The target is a LuxR-family regulatory protein from Actinomycetes, possibly a single domain of it: MLTTRELRIAELAARGLSNQEIGERLGLPSRTVGACLYRIFSRLGVTARAQLGEALKEHVAPAPAACVV

The starting antibody Fv, with heavy chain (HC) and light chain (LC) each numbered sequentially, is: VH: EVQLVQSGGGLVKPGGSLRLSCAASGITVSDNIMSWVRQAPGKGLEWVSVILQNGNTDYADSVKGRFTISRDNSKNTLYLQMNSLRAEDTAVYYCARIDIGYTDSPTTGYWGQGTLVTVSS VL: DIQMTQSPSSLSASVGDRVTITCRASQSVEDQLNWYQQKPGKAPKLLIYAADRLQSGVPSRFSGSGSETEFTLTISSLHPDDFATYYCQQTYGGILGTFGQGTKVEIK

Modelled complex:
């Protein structure tokens, strides 16, 4: 299960926002968003941004936060 | 010291099968993102497949349905089962670990020595 | 799909030369770009990650620059050990990444 912040990052990326655009919206550096997303991918069991939309519908398993934000 | 030692390559006819092995030491395969990358003779690098820590897998479109990545945790070994082989699958195959850095992009920092697979009549 | 195109495909250079290799992405990859070196018969070796960050143990004559769609790898003064093929890789789209086709650096 993703935290609220992690879910927000993943949802924005699934809509096609860049790391920079997500960072501007959430007050985070773009690199932090990127690092977060790669760990969120591993957590959701996906490998690519294009897979996020479908993966978010399913929520594979609860687990500790994928990134520190 | 991390080592990835590969075996299982060789010559096979089109339509045949091979299984590649990658024995790991210094890391636990199931705790890491493990992958296969191939390189056709005189050509560049191409991603083939990945297995994530949770066991989920993904494949390049060119190999989907024909190749299967797996691991045996008791042997700390990564596998690539290659079925329905074609001439265009001829390549050196590398197993590798994908590293997700704390604050930066993923990298591929640890590679096996490579195994040649030749698909020829 | 994000496509990566390197130029030149090959070059000849002498020891001591400054060498510049470029990598162009078909769409923005921000700074999510790595560079690898590969010698014949060997696995690739990571040189640069996140566009401009030098991997530990890599000589400082290697540097990376660029963002978005255009990136360069520079070798400030070529050493005999640097004759190899160089690959860029984007990871913006995902962890699997797409490699450029490579640039071979040969001795003149």
């Amino acid at each position: 299960m993703l935290t609220t912040r992690e879910l927000r990052i993943a949802e924005l990326a699934a809509r096609g926002l860049s790391n920079q655009e997500i960072g501007e919206r959430l007050g985070l550096p773009s690199r932090t968003v990127g690092a977060c997303l790669y760990r969120i991918f591993s957590r959701l069991g996906v490998t690519a941004r294009a897979q996020l939309g479908e993966a978010l519908k399913e929520h594979v398993a609860p687990a500790p936060a994928a990134c520190v934000v | 010291e991390v080592q990835l030692v590969q075996s299982g390559g060789g010559l096979v006819k089109p339509g045949g099968s091979l299984r590649l092995s990658c024995a790991a030491s210094g890391i636990t395969v199931s705790d890491n993102i493990m992958s296969w990358v191939r390189q056709a003779p005189g050509k560049g690098l191409e991603w083939v497949s990945v297995i994530l820590q949770n066991g989920n897998t993904d494949y390049a479109d060119s190999v989907k349905g024909r190749f299967t990545i797996s691991r045996d945790n008791s042997k700390n070994t990564l596998y690539l089962q290659m079925n329905s082989l074609r001439a265009e699958d001829t390549a050196v195959y590398y197993c590798a670990r994908i590293d997700i850095g704390y604050t930066d992009s993923p990298t591929t920092g640890y590679w096996g020595q490579g195994t040649l697979v030749t698909v020829s009549s | 799909d994000i496509q990566m195109t390197q130029s030149p495909s090959s070059l000849s250079a002498s020891v001591g030369d400054r060498v510049t290799i470029t990598c162009r992405a078909s769409q923005s990859v921000e700074d999510q770009l790595n560079w690898y070196q590969q010698k014949p018969g060997k696995a690739p070796k990571l040189l640069i990650y996140a566009a401009d960050r030098l991997q530990s143990g890599v000589p400082s004559r290697f540097s990376g620059s660029g963002s978005e769609t255009e990136f360069t790898l520079t070798i400030s003064s070529l050493h005999p050990d640097d004759f190899a093929t160089y690959y860029c890789q984007q990871t913006y789209g995902g962890i699997l990444g797409t490699f450029g086709q490579g640039t071979k650096v040969e001795i003149k």

All structures and binding effects described here are computed, not measured.

Trial 1 models LC Y92→Q, which appears to impair binding. In the starting design, this CDR-L3 tyrosine lies against target R49, whereas glutamine engages that residue only through a backbone hydrogen bond. LC E30 also loses a hydrogen bond to target N19, and HC I100 no longer rests against target R39. An aromatic ring offers arginine a broad surface that a flexible amide probably cannot replace. The starting sequence remains the working design.

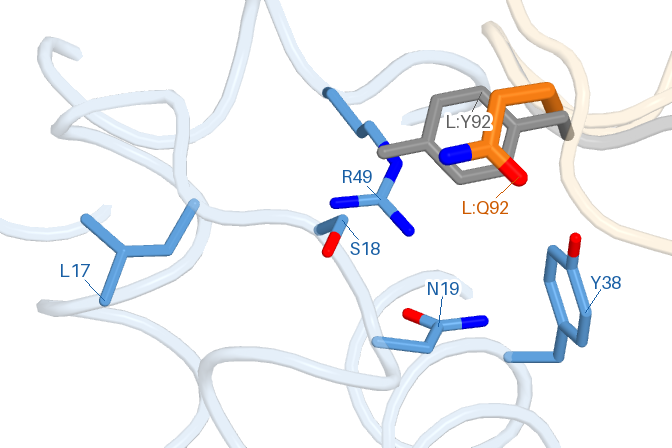
LC Y92→Q is shown with target R49, N19 and Y38, with the old side chain in gray, the new one in orange and target residues in blue. Only one of the repeated predictions is pictured each time, with dashes for its possible hydrogen bonds; the discussion ignores those that don't recur across predictions.

Following LC R53→S/Y92→G/I95→V in trial 2, the complex shows severely impaired predicted binding. Before the change, LC R53 lies against the like-charged target R31 and LC Y92 covers target R49. LC I95 contacts target Y38 and T47, with a main-chain hydrogen bond to the latter. The variant cannot be placed reliably on the target, so its contacts are unknown. Stripping nonpolar surface from CDR-L3 is a plausible cause, but the three effects cannot be separated, and none of the substitutions is kept.

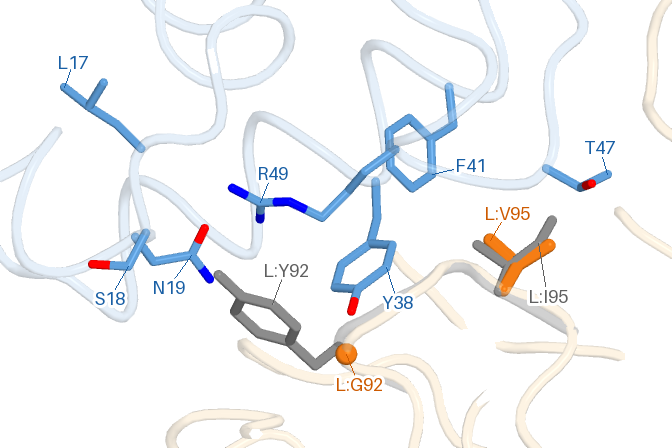
LC I95→V and LC Y92→G are shown with target Y38, F41, T47 and R49.

In trial 3, modeled binding after HC N54→S/LC R53→Y/LC G94→D falls below that of the working design. HC N54 in CDR-H2 only grazes target S42 and G45, and serine makes no lasting contact. LC Y53 removes the like-charge pairing with target R31 and hydrogen-bonds to it, while LC D94 settles against target A48, which glycine had only brushed. HC Y102 gains a backbone hydrogen bond to target R39 as HC I100 loses its side-chain contact there. These largely favorable-looking changes do not explain the decline, and the set is dropped.

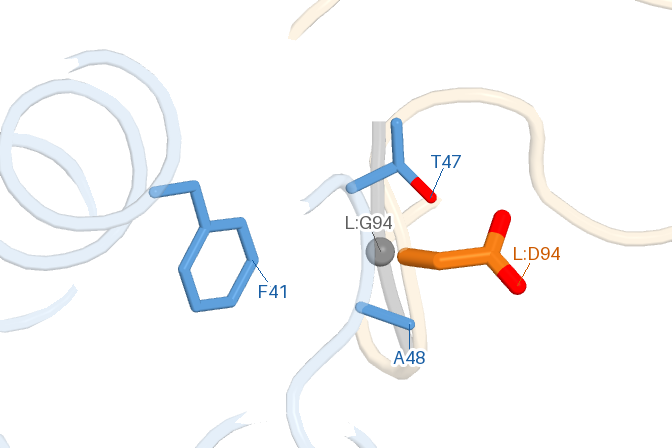
LC G94→D is shown with target F41, T47 and A48.

Carrying HC G101→A/HC P106→F/LC R53→K in trial 4, the modeled complex appears far less stable than that of the working design. In the unchanged CDR-H3, HC G101 forms a backbone hydrogen bond to target R39 and HC P106 sits against target Y38. Lysine at LC 53 retains the positive charge that lay beside target R31. No dependable binding geometry emerges for the variant. Alanine may restrict a turn that needs glycine, or phenylalanine may crowd target Y38, but neither is tested alone. The working design is unchanged.

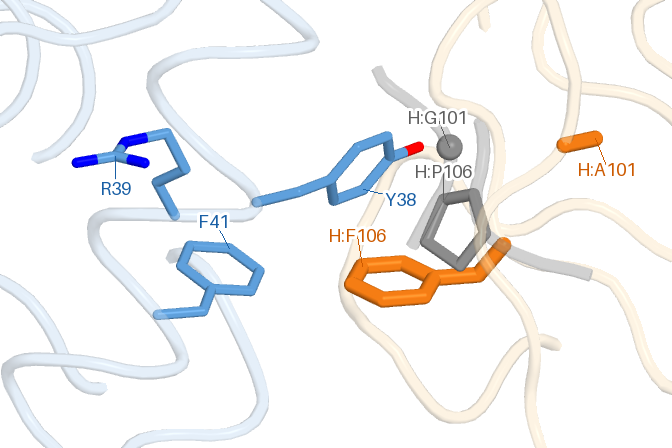
HC P106→F and HC G101→A are shown with target Y38, R39 and F41.

In trial 5, HC I100→P is predicted to weaken the association relative to the working design. Isoleucine at this CDR-H3 position contacts target Y38 and R39 and forms a backbone hydrogen bond to R39. Proline keeps only the Y38 contact. LC I95 gains target F41, but LC Q32 stops leaning on target Y38 and LC E30 loses a hydrogen bond to target N19. Proline has no amide hydrogen and constrains the main chain, so it may distort the loop. It is not adopted.

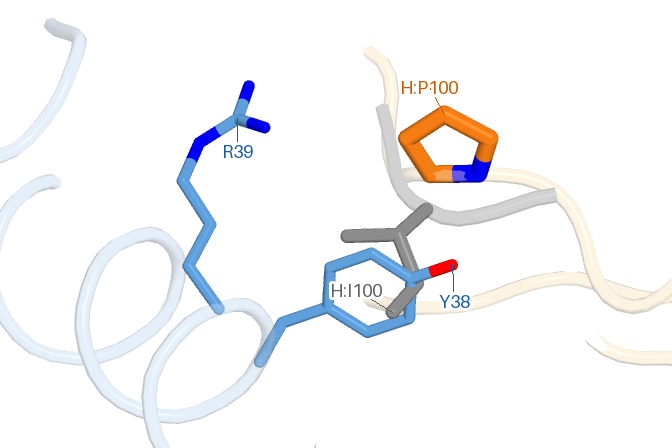
HC I100→P is shown with target Y38 and R39.

Trial 6 models HC Y102→D, which appears to leave binding essentially unaffected. The CDR-H3 tyrosine makes only glancing contact with target A35, R39 and V68. Aspartate forms no persistent contact, despite the positive charge of R39 nearby. The hydrogen bond from HC Q53 to target S42 and the packing of HC I100 against target R39 disappear without evident cost, suggesting that this edge of the interface contributes little. The working design keeps tyrosine.

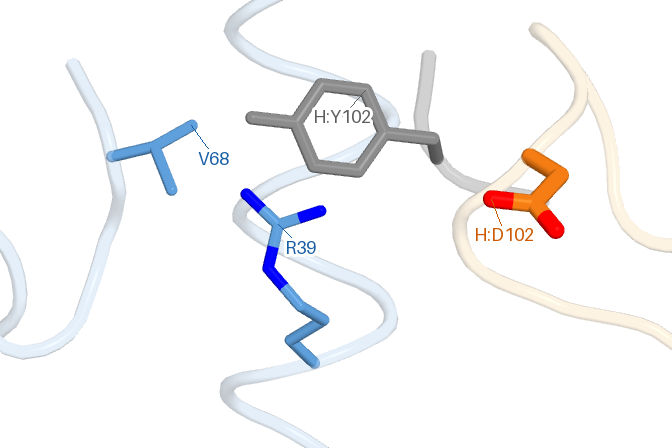
HC Y102→D is shown with target R39 and V68.

Following LC G93→T in trial 7, the complex shows improved predicted binding. Glycine and threonine make the same main-chain hydrogen bond with target R49, and the new side chain adds no contact. HC I100 even loses its packing against target R39, as does LC I95 against target Y38, so the contacts do not account for the gain. One possibility is that replacing flexible glycine helps hold CDR-L3 in its bound shape. This variant becomes the working design.

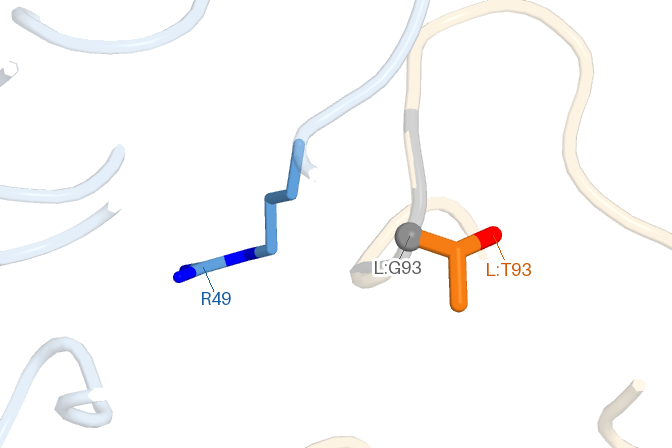
LC G93→T is shown with target R49.

In trial 8, modeled binding after HC L52→F/LC E30→P/LC I95→V drops sharply. HC L52 in CDR-H2 covers target G45, V46 and T47, and phenylalanine extends this coverage to S42, with neighboring HC residues also gaining contacts. LC V95 keeps the main-chain bond to target T47, but its side chain shifts from T47 to F41. In CDR-L1, LC E30 hydrogen-bonds to target N19 and to the backbone of N19 and Q20, and proline gives up all of this. That polar loss is a likely contributor, though it is not isolated here. The set is discarded.

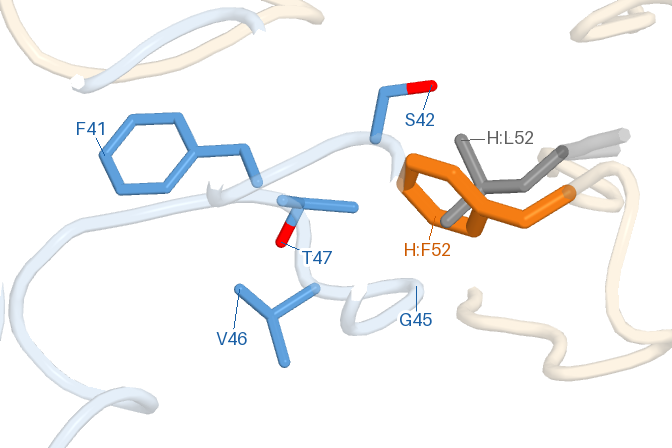
HC L52→F is shown with target S42, G45, V46 and T47.

Carrying LC T91→P in trial 9, the modeled complex appears less stable than that of the working design. This CDR-L3 threonine hydrogen-bonds to target Y38 through both its backbone and its side chain. Proline preserves only the backbone interaction, and a new contact between LC I95 and target F41 evidently does not compensate. The threonine hydroxyl seems a useful partner for the polar end of the tyrosine, although proline's rigidity may also play a part. Threonine stays.

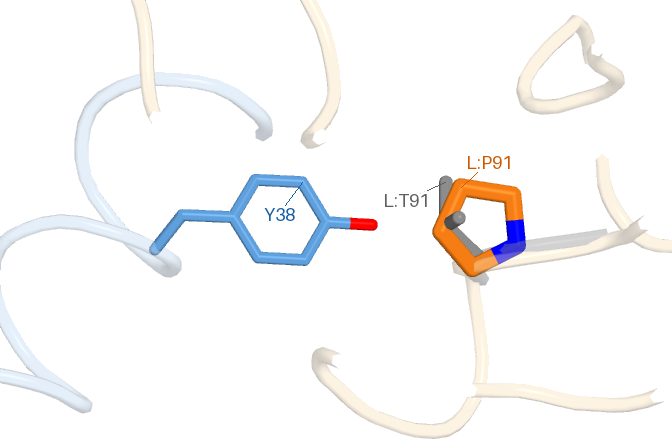
LC T91→P is shown with target Y38.

In trial 10, HC P106→A is predicted to strengthen the association relative to the working design. Both proline and alanine rest against target Y38, and with alanine LC I95 regains its own contact with that residue. A small side chain without proline's backbone constraint may let CDR-H3 and CDR-L3 close more comfortably around the ring. The substitution joins LC G93→T in the working design.

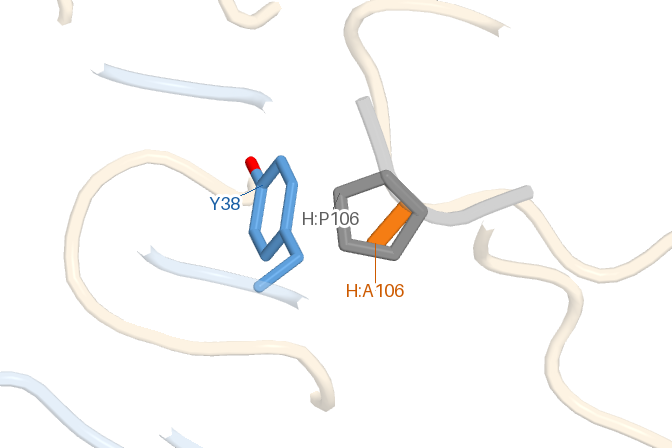
HC P106→A is shown with target Y38.

Trial 11 models HC I100→T/LC D31→Y/LC L96→V, which appears to leave binding about where it was. HC T100 contacts target Y38 as isoleucine does. LC D31 in CDR-L1, initially salt-bridged to target R31, now only skims it, while tyrosine lies against it. Valine at LC 96 gives up leucine's marginal contact with target T47. New hydrogen bonds link the HC A106 backbone to target Y38 and LC Q32 to target N19. The added contacts bring no net predicted benefit, and the set is not carried forward.

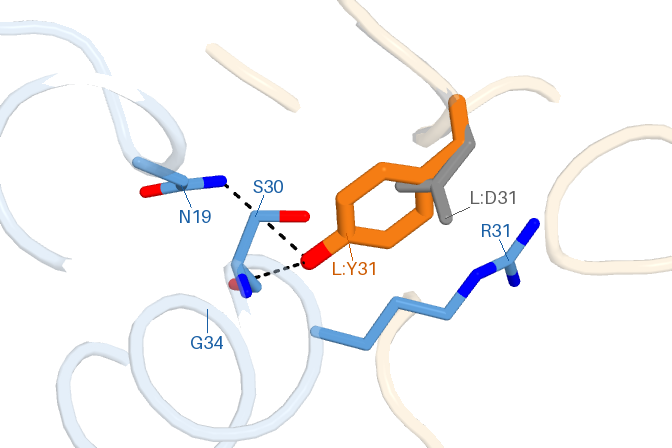
LC D31→Y is shown with target N19, S30, R31 and G34.

Following LC D31→Y/R53→N/L96→V in trial 12, the complex shows essentially unchanged predicted binding. LC Y31 again lies against target R31 and also hydrogen-bonds to the backbone of target S30. Asparagine at LC 53 removes the like charge beside target R31, along with most of the contact. LC V96, like leucine, is marginal at target T47. The HC A106 and LC Q32 bonds of trial 11 recur, but the LC I95 side chain leaves target Y38 and T47 for F41. Gains and losses may cancel, and the working design stands.

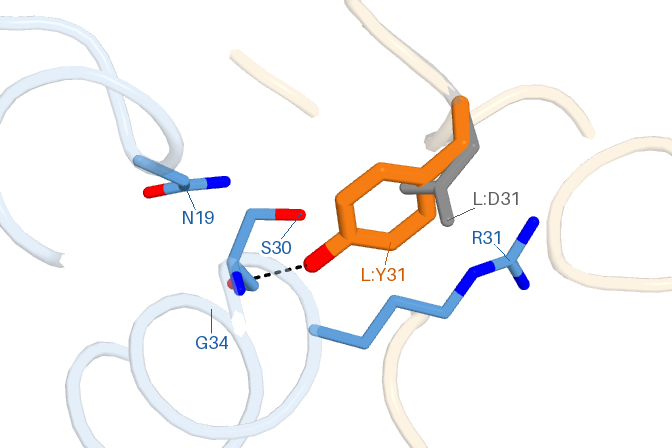
LC D31→Y is shown with target S30 and R31 and the nearby N19 and G34.

In trial 13, modeled binding after HC I100→T alone moves neither up nor down appreciably. Threonine maintains isoleucine's contact with target Y38, and LC L96 comes to rest against target T47. Both HC 100 side chains branch at the β-carbon, so a compact shape may matter more here than a fully nonpolar surface. The working design retains isoleucine.

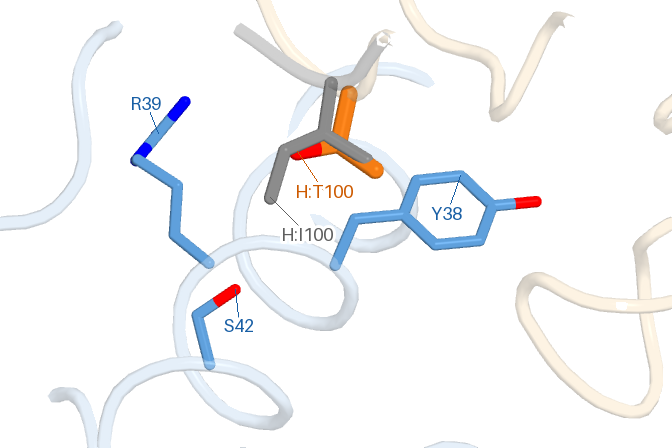
HC I100→T is shown with target Y38, R39 and S42.

Carrying HC I100→T/HC T108→F/LC D31→Y in trial 14, the modeled complex appears more stable than that of the working design. HC T100 keeps the contact with target Y38, and LC Y31 replaces aspartate's faint contact with target R31 by close packing. LC Q32 gains its hydrogen bond to target N19, as in the earlier LC Y31 variants. Neither threonine nor phenylalanine at HC 108 engages the target consistently, so any effect from that CDR-H3 position is probably indirect. HC I100→T is neutral alone and LC D31→Y has appeared in neutral sets, so the gain can be assigned only to the combination. All three enter the working design.

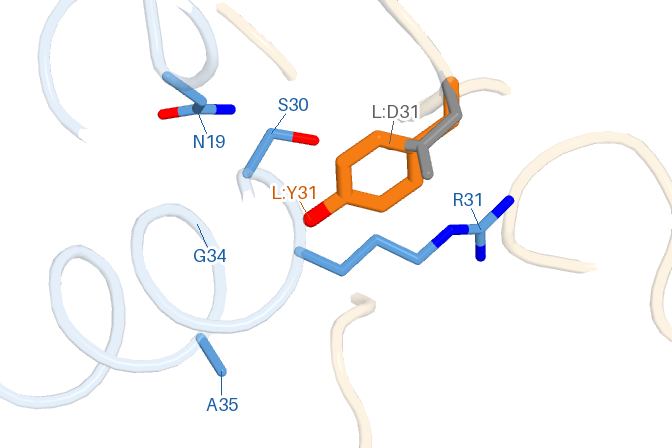
LC D31→Y is shown with target N19, S30, R31, G34 and A35.

In trial 15, LC E30→T is predicted to weaken the association greatly relative to the working design. Threonine still touches target N19 but loses glutamate's hydrogen bonds to it and to the backbone of N19 and Q20. These residues begin a helix, where exposed backbone amides suit a carboxylate, and threonine probably lacks both the reach and the charge. This single substitution supports the interpretation offered for proline in trial 8. Glutamate is retained.

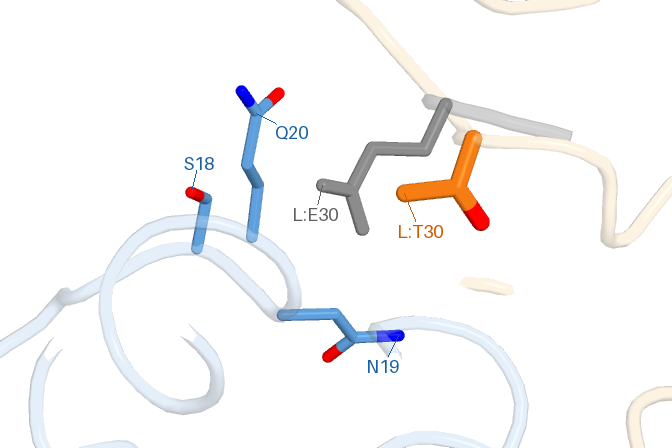
LC E30→T is shown with target S18, N19 and Q20.

Trial 16 models HC T100→R, which appears to impair binding. Threonine sits against target Y38, whereas arginine finds no settled contact with the target. A long, positively charged side chain is probably ill suited to a site that accepts compact isoleucine or threonine and lies close to target R39. The substitution is not kept.

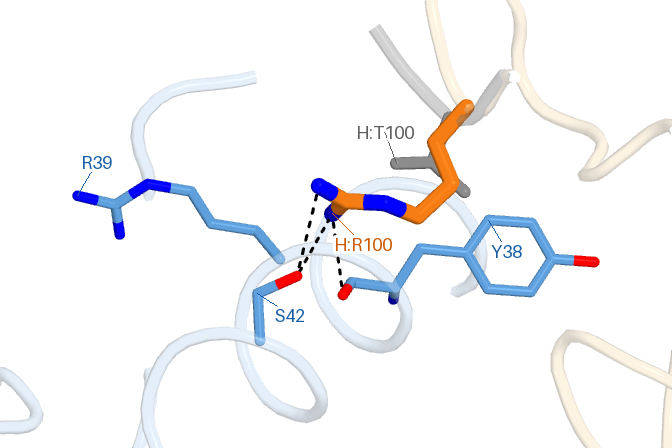
HC T100→R is shown with target Y38, R39 and S42.

Following LC T93→S in trial 17, the complex shows little or no change in predicted binding. Serine preserves the main-chain hydrogen bond with target R49, so threonine's methyl group seems dispensable. This fits the idea that the gain in trial 7 comes from replacing glycine rather than from a particular side-chain contact. Threonine remains in the working design.

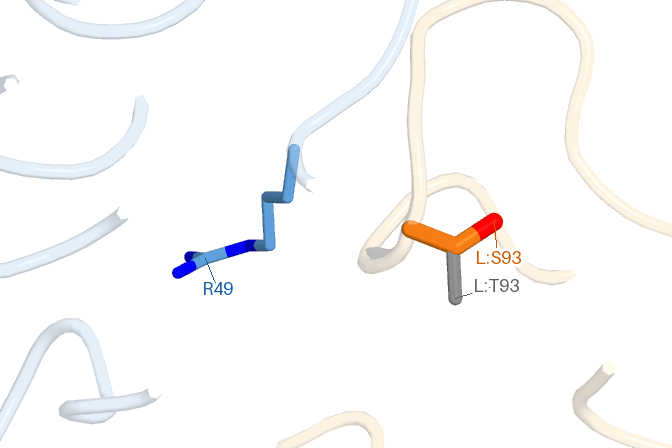
LC T93→S is shown with target R49.

In trial 18, modeled binding after HC L52→F moves downward. Phenylalanine keeps leucine's contacts with target G45, V46 and T47 and adds S42. As in trial 8, HC I33 reaches target S42, HC N56 hydrogen-bonds to the backbone of target L44, and HC D58 rests against target T47. The richer contacts do not explain the decline, though the larger ring may fit this loop only with strain. Leucine is kept.

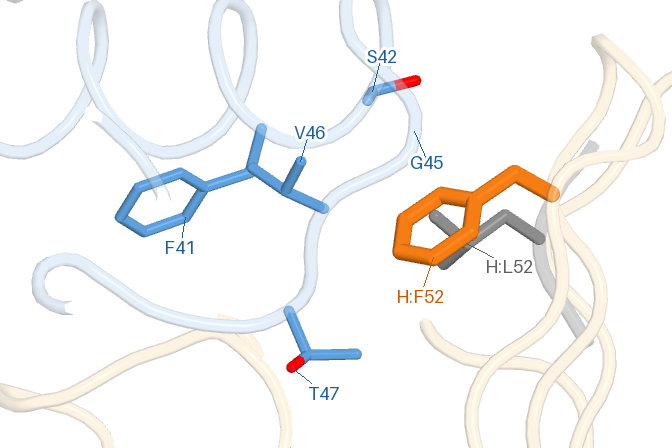
HC L52→F is shown with target S42, G45, V46 and T47.

The best design overall is that of trial 14, which carries HC I100→T/P106→A/T108→F and LC D31→Y/G93→T. It is predicted to bind far better than the starting design, and its interface is modeled with confidence.

Its sequence is: VH: EVQLVQSGGGLVKPGGSLRLSCAASGITVSDNIMSWVRQAPGKGLEWVSVILQNGNTDYADSVKGRFTISRDNSKNTLYLQMNSLRAEDTAVYYCARIDTGYTDSATFGYWGQGTLVTVSS VL: DIQMTQSPSSLSASVGDRVTITCRASQSVEYQLNWYQQKPGKAPKLLIYAADRLQSGVPSRFSGSGSETEFTLTISSLHPDDFATYYCQQTYTGILGTFGQGTKVEIK

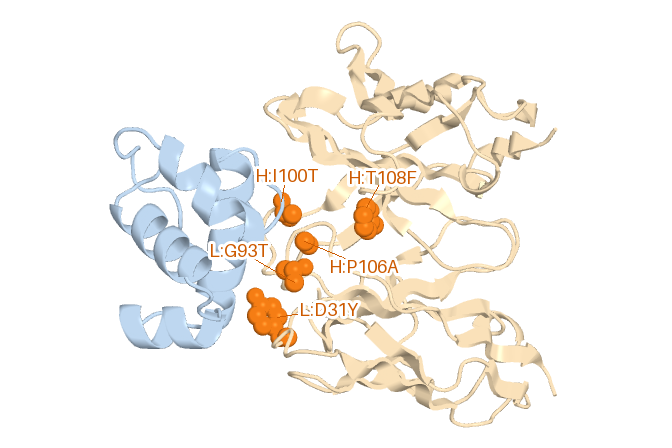
The whole final complex is shown with the target in pale blue, the binder in pale orange and the side chains that differ from the start as orange spheres.

For this target, the predictions favor a carboxylate with glutamate's reach at LC 30, facing target N19 and Q20. Around target Y38, they favor compact side chains: alanine at HC 106, threonine or isoleucine at HC 100 and isoleucine at LC 95, with LC T91 and Q32 as hydrogen-bond partners. Along target G45 to R49, they favor leucine at HC 52, an aromatic ring at LC 92, threonine or serine at LC 93, and main-chain hydrogen bonds from LC 93 and 95. HC N56 and D58 add polar contacts to target G45 and Q51. Target R31 is met by a salt bridge from HC D104 and by tyrosine at LC 31, although that tyrosine and HC F108 are supported only in combination.

The predictions disfavor losing the LC 30 carboxylate or the LC 92 ring, glycine at LC 93, proline at LC 91, HC 100 or HC 106, arginine at HC 100 and phenylalanine at HC 52. No set that removes the like charge at LC 53 improves predicted binding, and additional contacts alone are an unreliable guide to a better design.